# Mutations in an antibody Fv directed at TsaE

The target is the tRNA threonylcarbamoyladenosine biosynthesis protein TsaE from Bacteroidota. Its binding site spans several loops and adjoining helices, and mixes charged, polar and nonpolar side chains.

Target sequence: MNITVNNLQELDTAARQILSNFPNDRIFLLYGDMGAGKTTLVNSFCRVLEVPDSTSSPTFSIVNEYSSPHGPIYHFDFYRLKHEEEALDMGYEDYFYTDAYCFVEWPEKISNLLPEKSRRITLTVVSPSSRTILVK

Starting Fv sequence: VH: QVQLVQSGAEVKKPGASVKVSCKGSGYTFTSYFLHWVRQAPGQRLEWIGEIYPFFEKAKYNQKFKGRVTLTVDISASTAYMELSSLRSEDTAVYYCARALQQRYGVFAIWGQGTLVTVSS VL: DVVMTQSPLSLPVTPGEPASISCRSSQSLRYSRRHYRLNWYLQKPGQSPQLLIYGASKRASGVPDRFSGSGSGTDFTLKISRVEAEDVGVYYCMQGLETPYTFGQGTKVEIK

Structure prediction before any mutation:
């Protein structure tokens, strides 16, 4: 699946398309450079899943939890991990394997701990207002 | 109290179609996968397919090769399984089942079953 | 498709005695480092199946603690520590890792 988006409205549409085409997937791994729009895409996923207003990337914690009709949603940001063992120490498995939606930024920081089956999303900047979203 | 209530038994001739209903109550219908499973006499359980009502998206066992269609009526909290081009080997009890904690692949709540008999 | 093989297929028991049912899959059911998508169901005579165990070892709500599940990879076991008369029926293992989801042949547990 490969989607080009040119604004926030198109990003919300793409988020719905991704979730609806992979309804069995719960763990979504988001790859892309700093500023590619990973956190913005997570906000779009949360809107589709009917999370009440206001989501943000975790700044001082590794994970945020949100409430939804589809169960809890976990947003991980591993950018500041020094070693992947820190994910073990915080008990990441207690989130990944509860059937909650998990949206994971910087999954390469825990590459040896990632589930064998997960949905991979790569954001690539095309222009200041445009992105491509590759879903594997 | 979570319940799945299915439509009554059916007798069909080969080549016909059958549509089995499954009404969910006591939970948020759109937020859980519904699965369809059948059991022919003396045989093991066989998964037919699943649907996620929120997205109205279905996935099927390829064994049925487009003979099965899964749909929902969200306003009625009801799922439907339609099986076409019936054969005698389609004689079975057909179950709907709800996923555990929105989780696919774990069947926590089961309907009472619907006997479909295909005979000439 | 993942093939699920149960043993034994028939298990006559005396009430109060333990019972053990084996399930083997044709490929690993590992979902993560410690988690497996292996479920156990009981179908009592004339009833719909009911979930007993999921994730290889987790009891479903309302399931008595005399039921326990264990195993990893391709080899799984359901144990009943003390069989009661109400435990008669057919026990099925099921893999929930890959579609189509597949069931074992069933193990018929009955009173001697």
């Amino acid at each position: 699946m490969n989607i080009t988006v040119n604004n926030l409205q198109e990003l919300d549409t793409a988020a719905r398309q991704i979730l609806s085409n992979f309804p069995n997937d719960r763990i979504f791994l988001l790859y892309g450079d700093m500023g590619a729009g990973k956190t913005t895409l997570v906000n779009s996923f949360c809107r589709v899943l009917e999370v009440p207003d206001s989501t943000s990337s975790p700044t001082f914690s590794i994970v945020n939890e949100y409430s939804s009709p589809h169960g809890p949603i976990y947003h991980f940001d591993f950018y500041r991990l020094k070693h992947e063992e820190e994910a073990l120490d915080m008990g990441y498995e207690d989130y990944f394997y509860t059937d909650a939606y998990c949206f994971v930024e910087w999954p390469e920081k825990i590459s040896n701990l990632l589930p064998e089956k997960s949905r991979r999303i790569t954001l690539t900047v095309v222009s200041p207002s445009s992105r491509t979203i590759l879903v594997k | 109290q979570v319940q799945l209530v299915q439509s009554g038994a059916e007798v069909k001739k080969p080549g016909a179609s059958v549509k089995v209903s499954c009404k969910g109550s006591g939970y948020t219908f759109t937020s859980y996968f519904l699965h369809w499973v059948r059991q022919a006499p003396g045989q093991r359980l066989e998964w037919i397919g699943e649907i996620y009502p929120f997205f109205e998206k279905a996935k099927y066992n390829q064994k049925f090769k487009g003979r099965v269609t899964l749909t929902v009526d969200i306003s009625a909290s009801t799922a439907y399984m339609e099986l076409s081009s019936l054969r005698s080997e389609d004689t079975a009890v057909y179950y709907c089942a709800r996923a555990l904690q929105q989780r696919y692949g774990v069947f926590a709540i089961w309907g009472q079953g619907t006997l479909v008999t295909v005979s000439s | 498709d993942v093939v699920m093989t149960q043993s034994p297929l028939s298990l006559p028991v005396t009430p109060g005695e333990p019972a053990s049912i084996s399930c083997r899959s044709s490929q690993s059911l590992r979902y993560s480092r410690r988690h497996y998508r292996l479920n156990w169901y009981l179908q009592k005579p004339g009833q719909s199946p009911q979930l007993l165990i999921y994730g290889a070892s987790k009891r479903a709500s309302g399931v008595p603690d005399r039921f326990s599940g264990s195993g990893s990879g391709t080899d799984f076991t359901l144990k009943i520590s003390r069989v009661e008369a109400e435990d008669v029926g057919v026990y099925y293992c099921m893999q929930g890792l890959e579609t189509p989801y597949t069931f074992g042949q069933g193990t018929k547990v009955e009173i001697k």

All structures and binding effects described here are computed, not measured. Residues are numbered sequentially along each chain, with antibody residues marked heavy or light. Each variant is made from, and compared with, the reference: the best design so far.

## Proline in place of heavy Tyr52

Swap in proline here and the Fv ends up a far weaker predicted binder. The tyrosine, in CDR-H2, lies against target His70 and hydrogen-bonds to it, whereas the variant cannot be placed reliably. Proline lacks the aromatic ring and hydroxyl, and may also distort the loop.

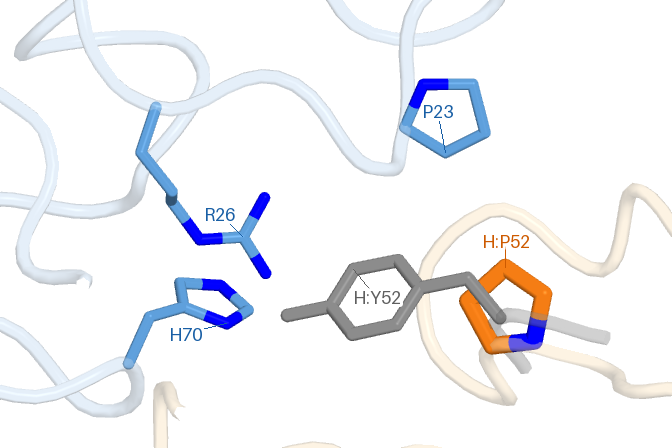
Proline (orange) in place of heavy Tyr52 (gray), with target Pro23, Arg26 and His70 (blue). Dashes in these pictures mark polar contacts in a single prediction; only those that persist from model to model count as bonds in the text.

## Aspartate in place of heavy Phe55 and proline in place of light Arg37

With these mutations, the Fv is expected to bind far less avidly. Heavy Phe55 rests on target Leu19, Ser20 and Val48, while light Arg37 grazes target Asp99. No dependable complex emerges for the variant. A charge on a largely nonpolar patch, a proline in CDR-L1, or both could be responsible.

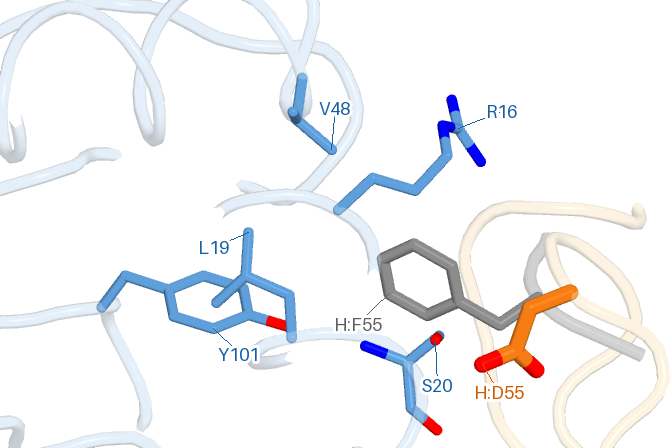
Aspartate in place of heavy Phe55, overlaid on the reference pose, near target Leu19, Ser20 and Val48.

## Valine in place of heavy Lys59

In terms of predicted binding, this valine is neither a gain nor a loss. The CDR-H2 lysine only brushes target Asn24, and valine similarly skims target Pro23 and Asn24, suggesting a peripheral position. Heavy Tyr104 gains contact with target Arg26 without evident benefit, and lysine stays.

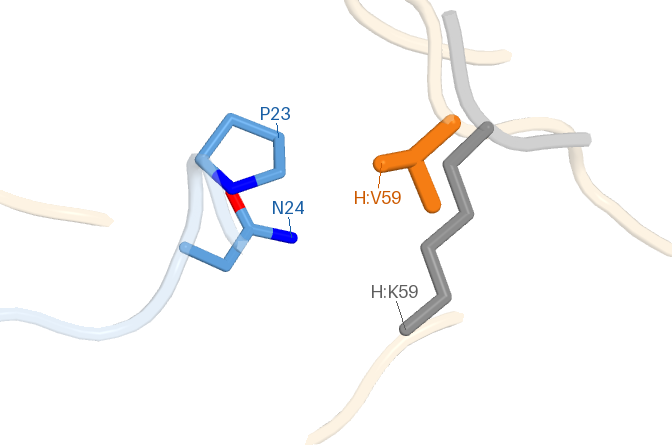
Valine in place of heavy Lys59, with target Pro23 and Asn24.

## Serine in place of heavy Tyr52 and glycine in place of light Arg34

Compared with the reference, the Fv carrying this pair shows a large predicted loss of affinity. Its binding geometry is uncertain. Serine is probably too short to replace tyrosine against target His70. Light Arg34 has only marginal contact with target Glu93, but the two effects cannot be separated.

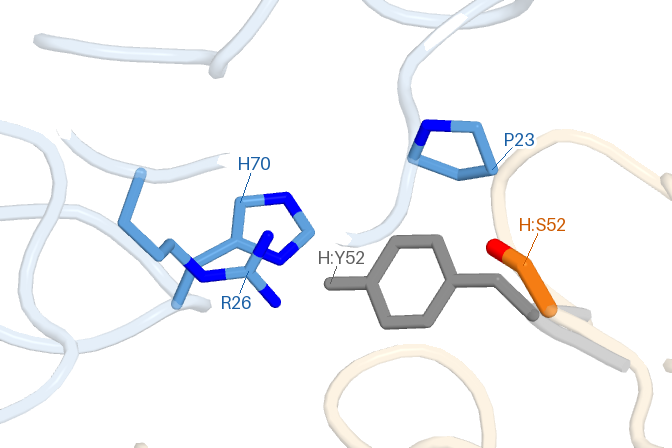
Serine in place of heavy Tyr52, with target Pro23, Arg26 and His70.

## Aspartate in place of heavy Tyr52

Introducing aspartate greatly decreases predicted affinity, and the Fv finds no convincing placement. Aspartate can accept hydrogen bonds, but presumably lacks the reach and flat surface that tyrosine offers target His70.

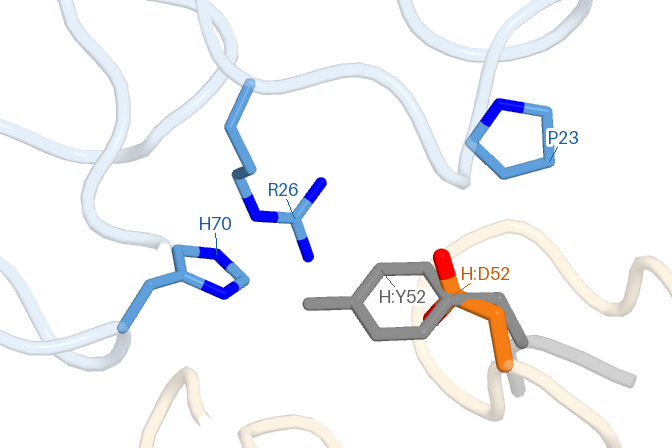
Aspartate in place of heavy Tyr52, with target Pro23, Arg26 and His70.

## Glutamate in place of heavy Tyr52 and valine in place of light Tyr31

Engineered into the reference, these mutations sharply loosen modelled binding. They remove the heavy-chain ring from target His70 and the CDR-L1 ring from target Tyr97. Either loss could matter, and the variant's structure is too uncertain to assign new contacts.

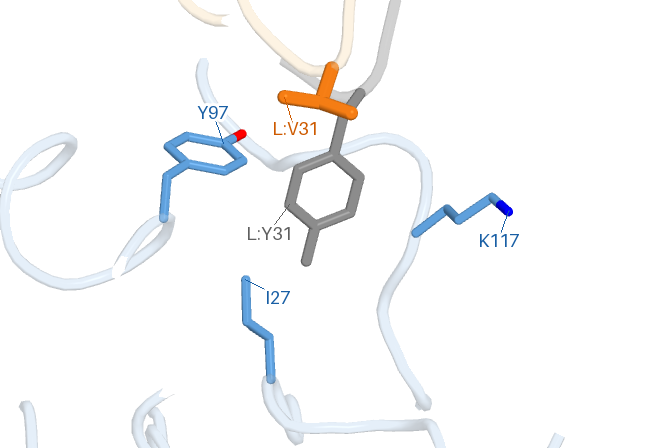
Valine in place of light Tyr31, with target Ile27, Tyr97 and Lys117.

## Glycine in place of heavy Ser31 and isoleucine in place of heavy Tyr52

Swap in both residues and the Fv ends up a weaker predicted binder. Glycine, in CDR-H1, gives up serine's hydrogen bond to the backbone of target Pro69. Isoleucine settles against target Pro23 without replacing tyrosine's hold on target His70. Heavy Phe33 also loses its packing against target Pro23 and Asn24, suggesting a wider disturbance that new contacts elsewhere do not offset.

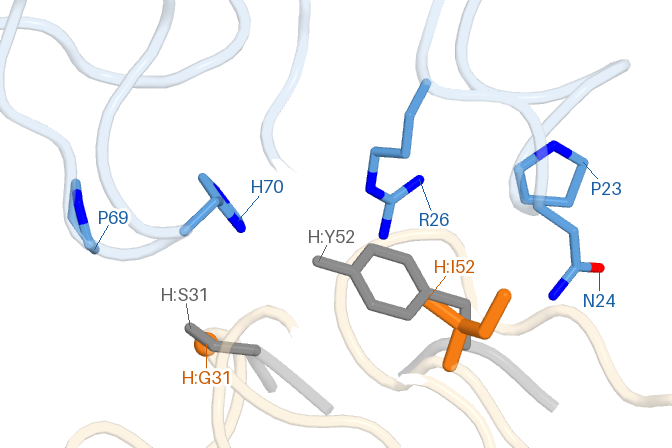
Isoleucine in place of heavy Tyr52 and glycine in place of heavy Ser31, with target Pro23, Pro69 and His70.

## Glycine in place of heavy Ser31

With the glycine alone, the Fv is expected to bind more avidly, and this variant becomes the reference. The hydrogen bond to target Pro69 gives way to faint contact with that residue and target His70. The contacts do not explain the gain, although glycine may let the loop settle more comfortably. The preceding loss therefore points to the isoleucine.

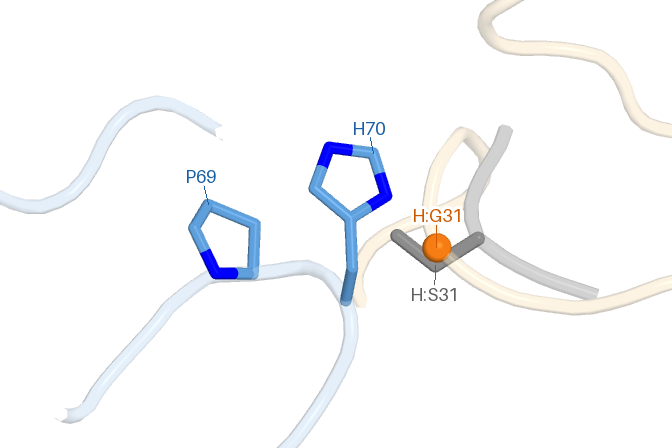
Glycine in place of heavy Ser31, with target Pro69 and His70.

## Serine in place of heavy Arg103

In terms of predicted binding, this serine is an improvement, and it is carried forward. Arginine leans on target Thr98, whereas serine only skims target Thr98 and Asp99. Its CDR-H3 neighbours engage instead: heavy Gln101 hydrogen-bonds to the backbone of target Gly71, heavy Gln102 meets target Pro72, and heavy Tyr104 hydrogen-bonds to target Lys117. A small polar residue may help the whole loop seat.

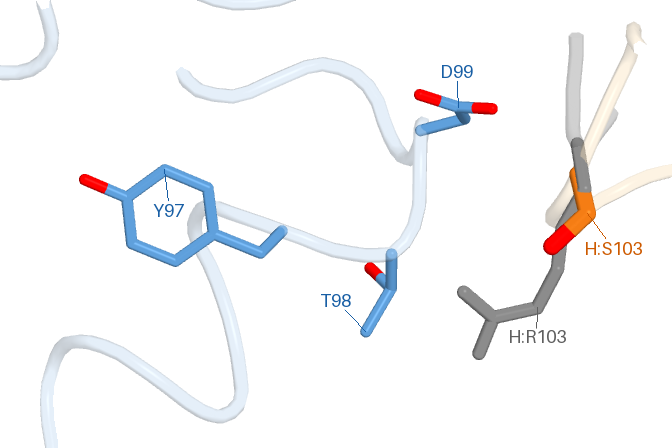
Serine in place of heavy Arg103, with target Tyr97, Thr98 and Asp99.

## Isoleucine in place of heavy Ser103

Compared with the reference, the Fv carrying this isoleucine shows a predicted loss of affinity. Of serine's slight contacts, only that with target Asp99 remains. Heavy Gln102 gains a backbone hydrogen bond to that aspartate, but heavy Tyr104 no longer rests on target Arg26. A branched, nonpolar side chain seems poorly suited to this polar loop.

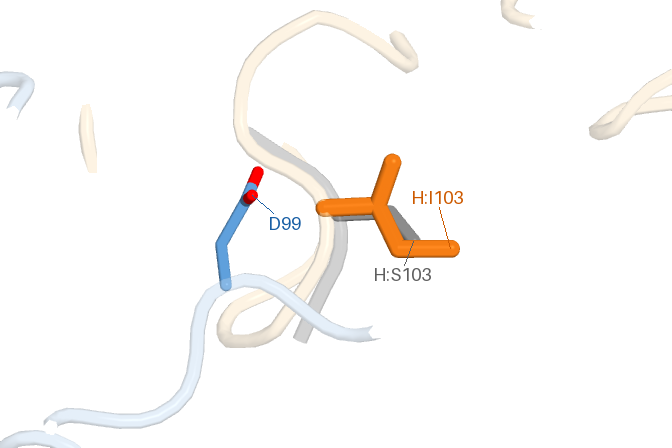
Isoleucine in place of heavy Ser103, with target Asp99.

## Asparagine in place of heavy Gly31

Introducing asparagine greatly decreases predicted affinity. Unlike glycine, it presses against target Pro69 and hydrogen-bonds to its backbone. However, heavy Tyr52 loses its packing against target His70, and heavy Gln101 releases target Gly71. Despite other added contacts, the larger residue may cost more by displacing its neighbours than its own hydrogen bond returns.

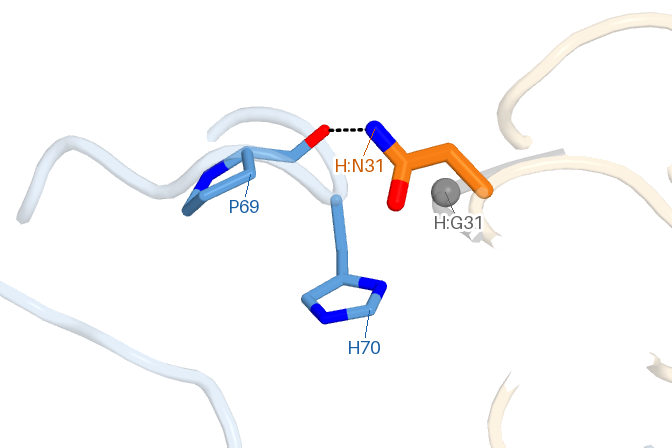
Asparagine in place of heavy Gly31, with target Pro69 and His70.

## Lysine in place of heavy Ser103

Engineered into the reference, the lysine mutation loosens modelled binding. Lysine grazes target Tyr97 as well as Thr98 and Asp99, forming no salt bridge with the aspartate. Heavy Gln102 gains a hydrogen bond to the backbone of target His70, but heavy Gln101 loses target Gly71 and heavy Tyr104 loses target Arg26. As with arginine, length appears to outweigh complementary charge.

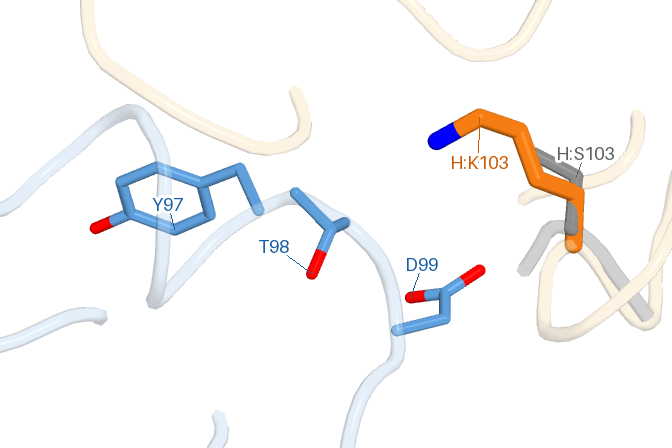
Lysine in place of heavy Ser103, with target Tyr97, Thr98 and Asp99.

## Aspartate in place of heavy Tyr52, alongside heavy Gly31 and Ser103

Swap this aspartate into the current reference and the Fv again ends up a far weaker predicted binder. Tyrosine's packing and hydrogen bond with target His70 are removed, and no reliable arrangement results. The retained mutations apparently do not make the tyrosine dispensable.

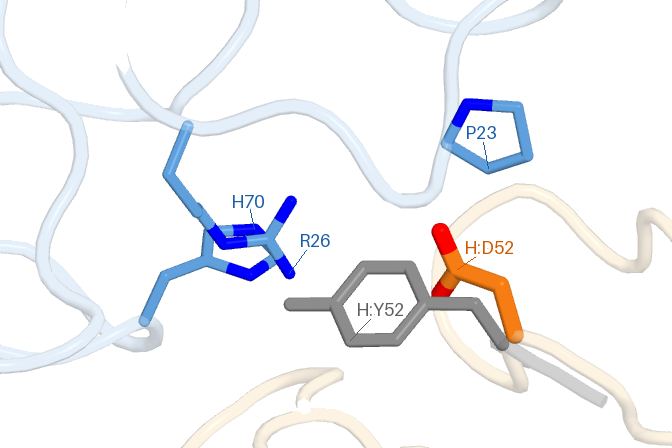
Aspartate in place of heavy Tyr52, with target Pro23, Arg26 and His70.

## Glycine in place of heavy Phe54 and leucine in place of heavy Tyr104

With this pair, the Fv is expected to bind far less avidly. The phenylalanine covers target Val48, Glu50 and His70, while glycine makes no lasting contact. Leucine keeps tyrosine's packing against target Asn24, Arg26 and Asp99, but loses the hydrogen bonds to target Lys117 and the Asn24 backbone. Both changes plausibly contribute, though neither is tested alone.

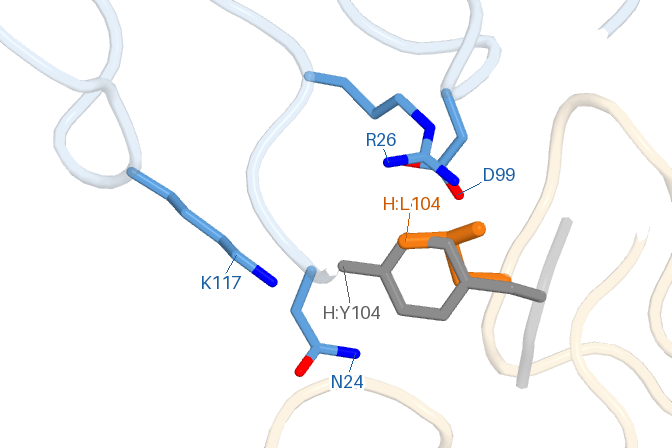
Leucine in place of heavy Tyr104, with target Asn24, Arg26, Asp99 and Lys117.

## Valine in place of heavy Phe55

In terms of predicted binding, this valine is a large step backward. Phenylalanine spans Arg16, Leu19 and Ser20 on a target helix, and valine retains only Ser20. Nearby contacts rearrange, with heavy Phe33 losing packing against target Pro23 and heavy Tyr52 against target His70. Nonpolar character seems insufficient without the ring's reach.

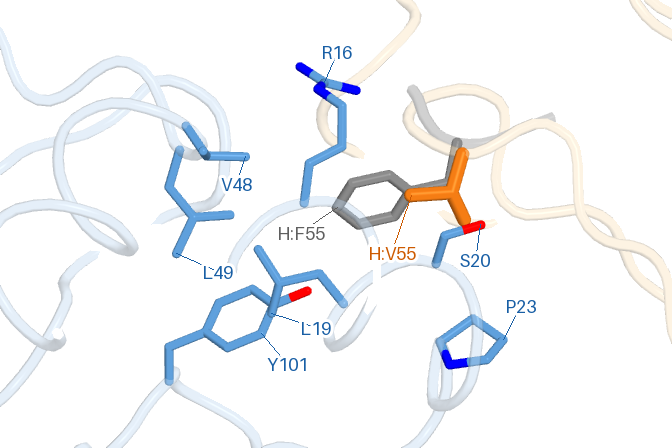
Valine in place of heavy Phe55, with target Arg16, Leu19, Ser20 and Val48.

## Asparagine in place of heavy Ser103 and glycine in place of light Ser32

Compared with the reference, the Fv carrying both mutations shows a predicted gain in affinity, and both are kept. Where serine made only slight contact, heavy Asn103 uses its backbone to hydrogen-bond to target Asp99 and the Thr98 backbone. Light Gly32 has less contact with target Tyr97 than serine did, while light Arg37 gains a hydrogen bond to that tyrosine's backbone and light Arg33 settles against target Glu93. Both loops may fit more closely, but neither mutation can be credited separately.

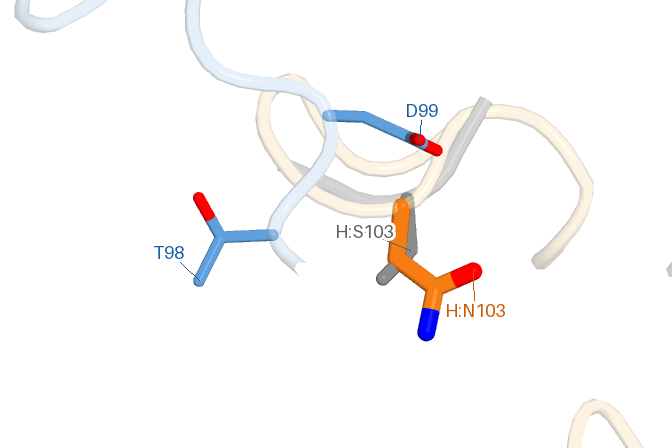
Asparagine in place of heavy Ser103, with target Thr98 and Asp99.

## Isoleucine in place of heavy Phe33

Introducing this isoleucine into CDR-H1 decreases predicted affinity, so phenylalanine stays. The ring lies against target Pro23 and Asn24, whereas isoleucine merely brushes target Asn24 and Arg26. A broad, flat side chain probably covers this loop better than a branched one.

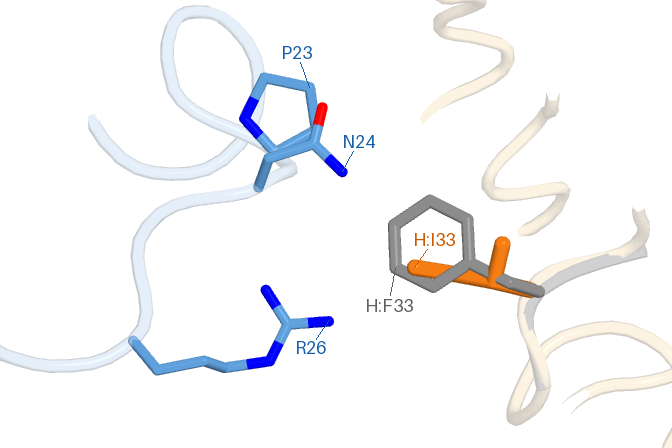
Isoleucine in place of heavy Phe33, with target Pro23, Asn24 and Arg26.

## The design with heavy Gly31, heavy Asn103 and light Gly32

The best design carries glycine in place of heavy Ser31, asparagine in place of heavy Arg103 and glycine in place of light Ser32. It is predicted to bind far better than the starting Fv, and its interface is modelled with confidence.

Final Fv sequence: VH: QVQLVQSGAEVKKPGASVKVSCKGSGYTFTGYFLHWVRQAPGQRLEWIGEIYPFFEKAKYNQKFKGRVTLTVDISASTAYMELSSLRSEDTAVYYCARALQQNYGVFAIWGQGTLVTVSS VL: DVVMTQSPLSLPVTPGEPASISCRSSQSLRYGRRHYRLNWYLQKPGQSPQLLIYGASKRASGVPDRFSGSGSGTDFTLKISRVEAEDVGVYYCMQGLETPYTFGQGTKVEIK

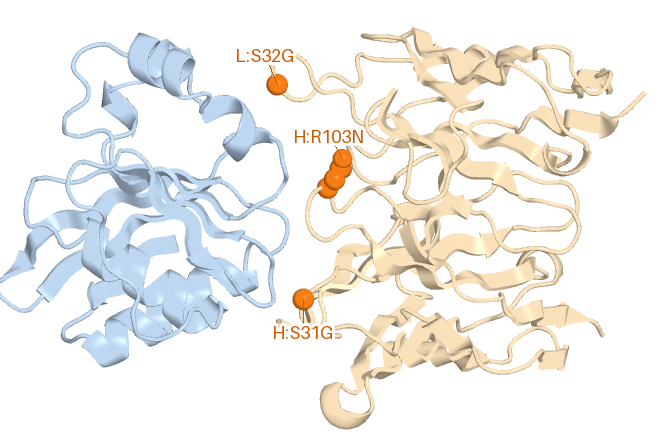
The final complex, with the target pale blue, the Fv pale orange and side chains that differ from the start as orange spheres.

## What the predictions favor against TsaE

The predictions favor an interface built on heavy-chain aromatic residues: Tyr52 against target His70, Phe55 against target Leu19 and Ser20, and Phe33 over target Pro23 and Asn24. Heavy Phe54 and Tyr104 also appear worth keeping, although they are changed only together. In the final model, light Tyr31 and His35 rest on target Tyr97, while light Arg33 and Arg37 form salt bridges with target Glu93 and Asp99, respectively; none of these is tested alone.

Around this core, the predictions favor glycine at heavy position 31 and a short, neutral, polar residue at heavy position 103, either serine or, better, asparagine paired with light Gly32. Heavy position 59 tolerates valine. They disfavor trading the central rings for smaller or acidic residues, placing long basic or branched nonpolar side chains at heavy position 103, and enlarging heavy position 31 for the sake of a hydrogen bond.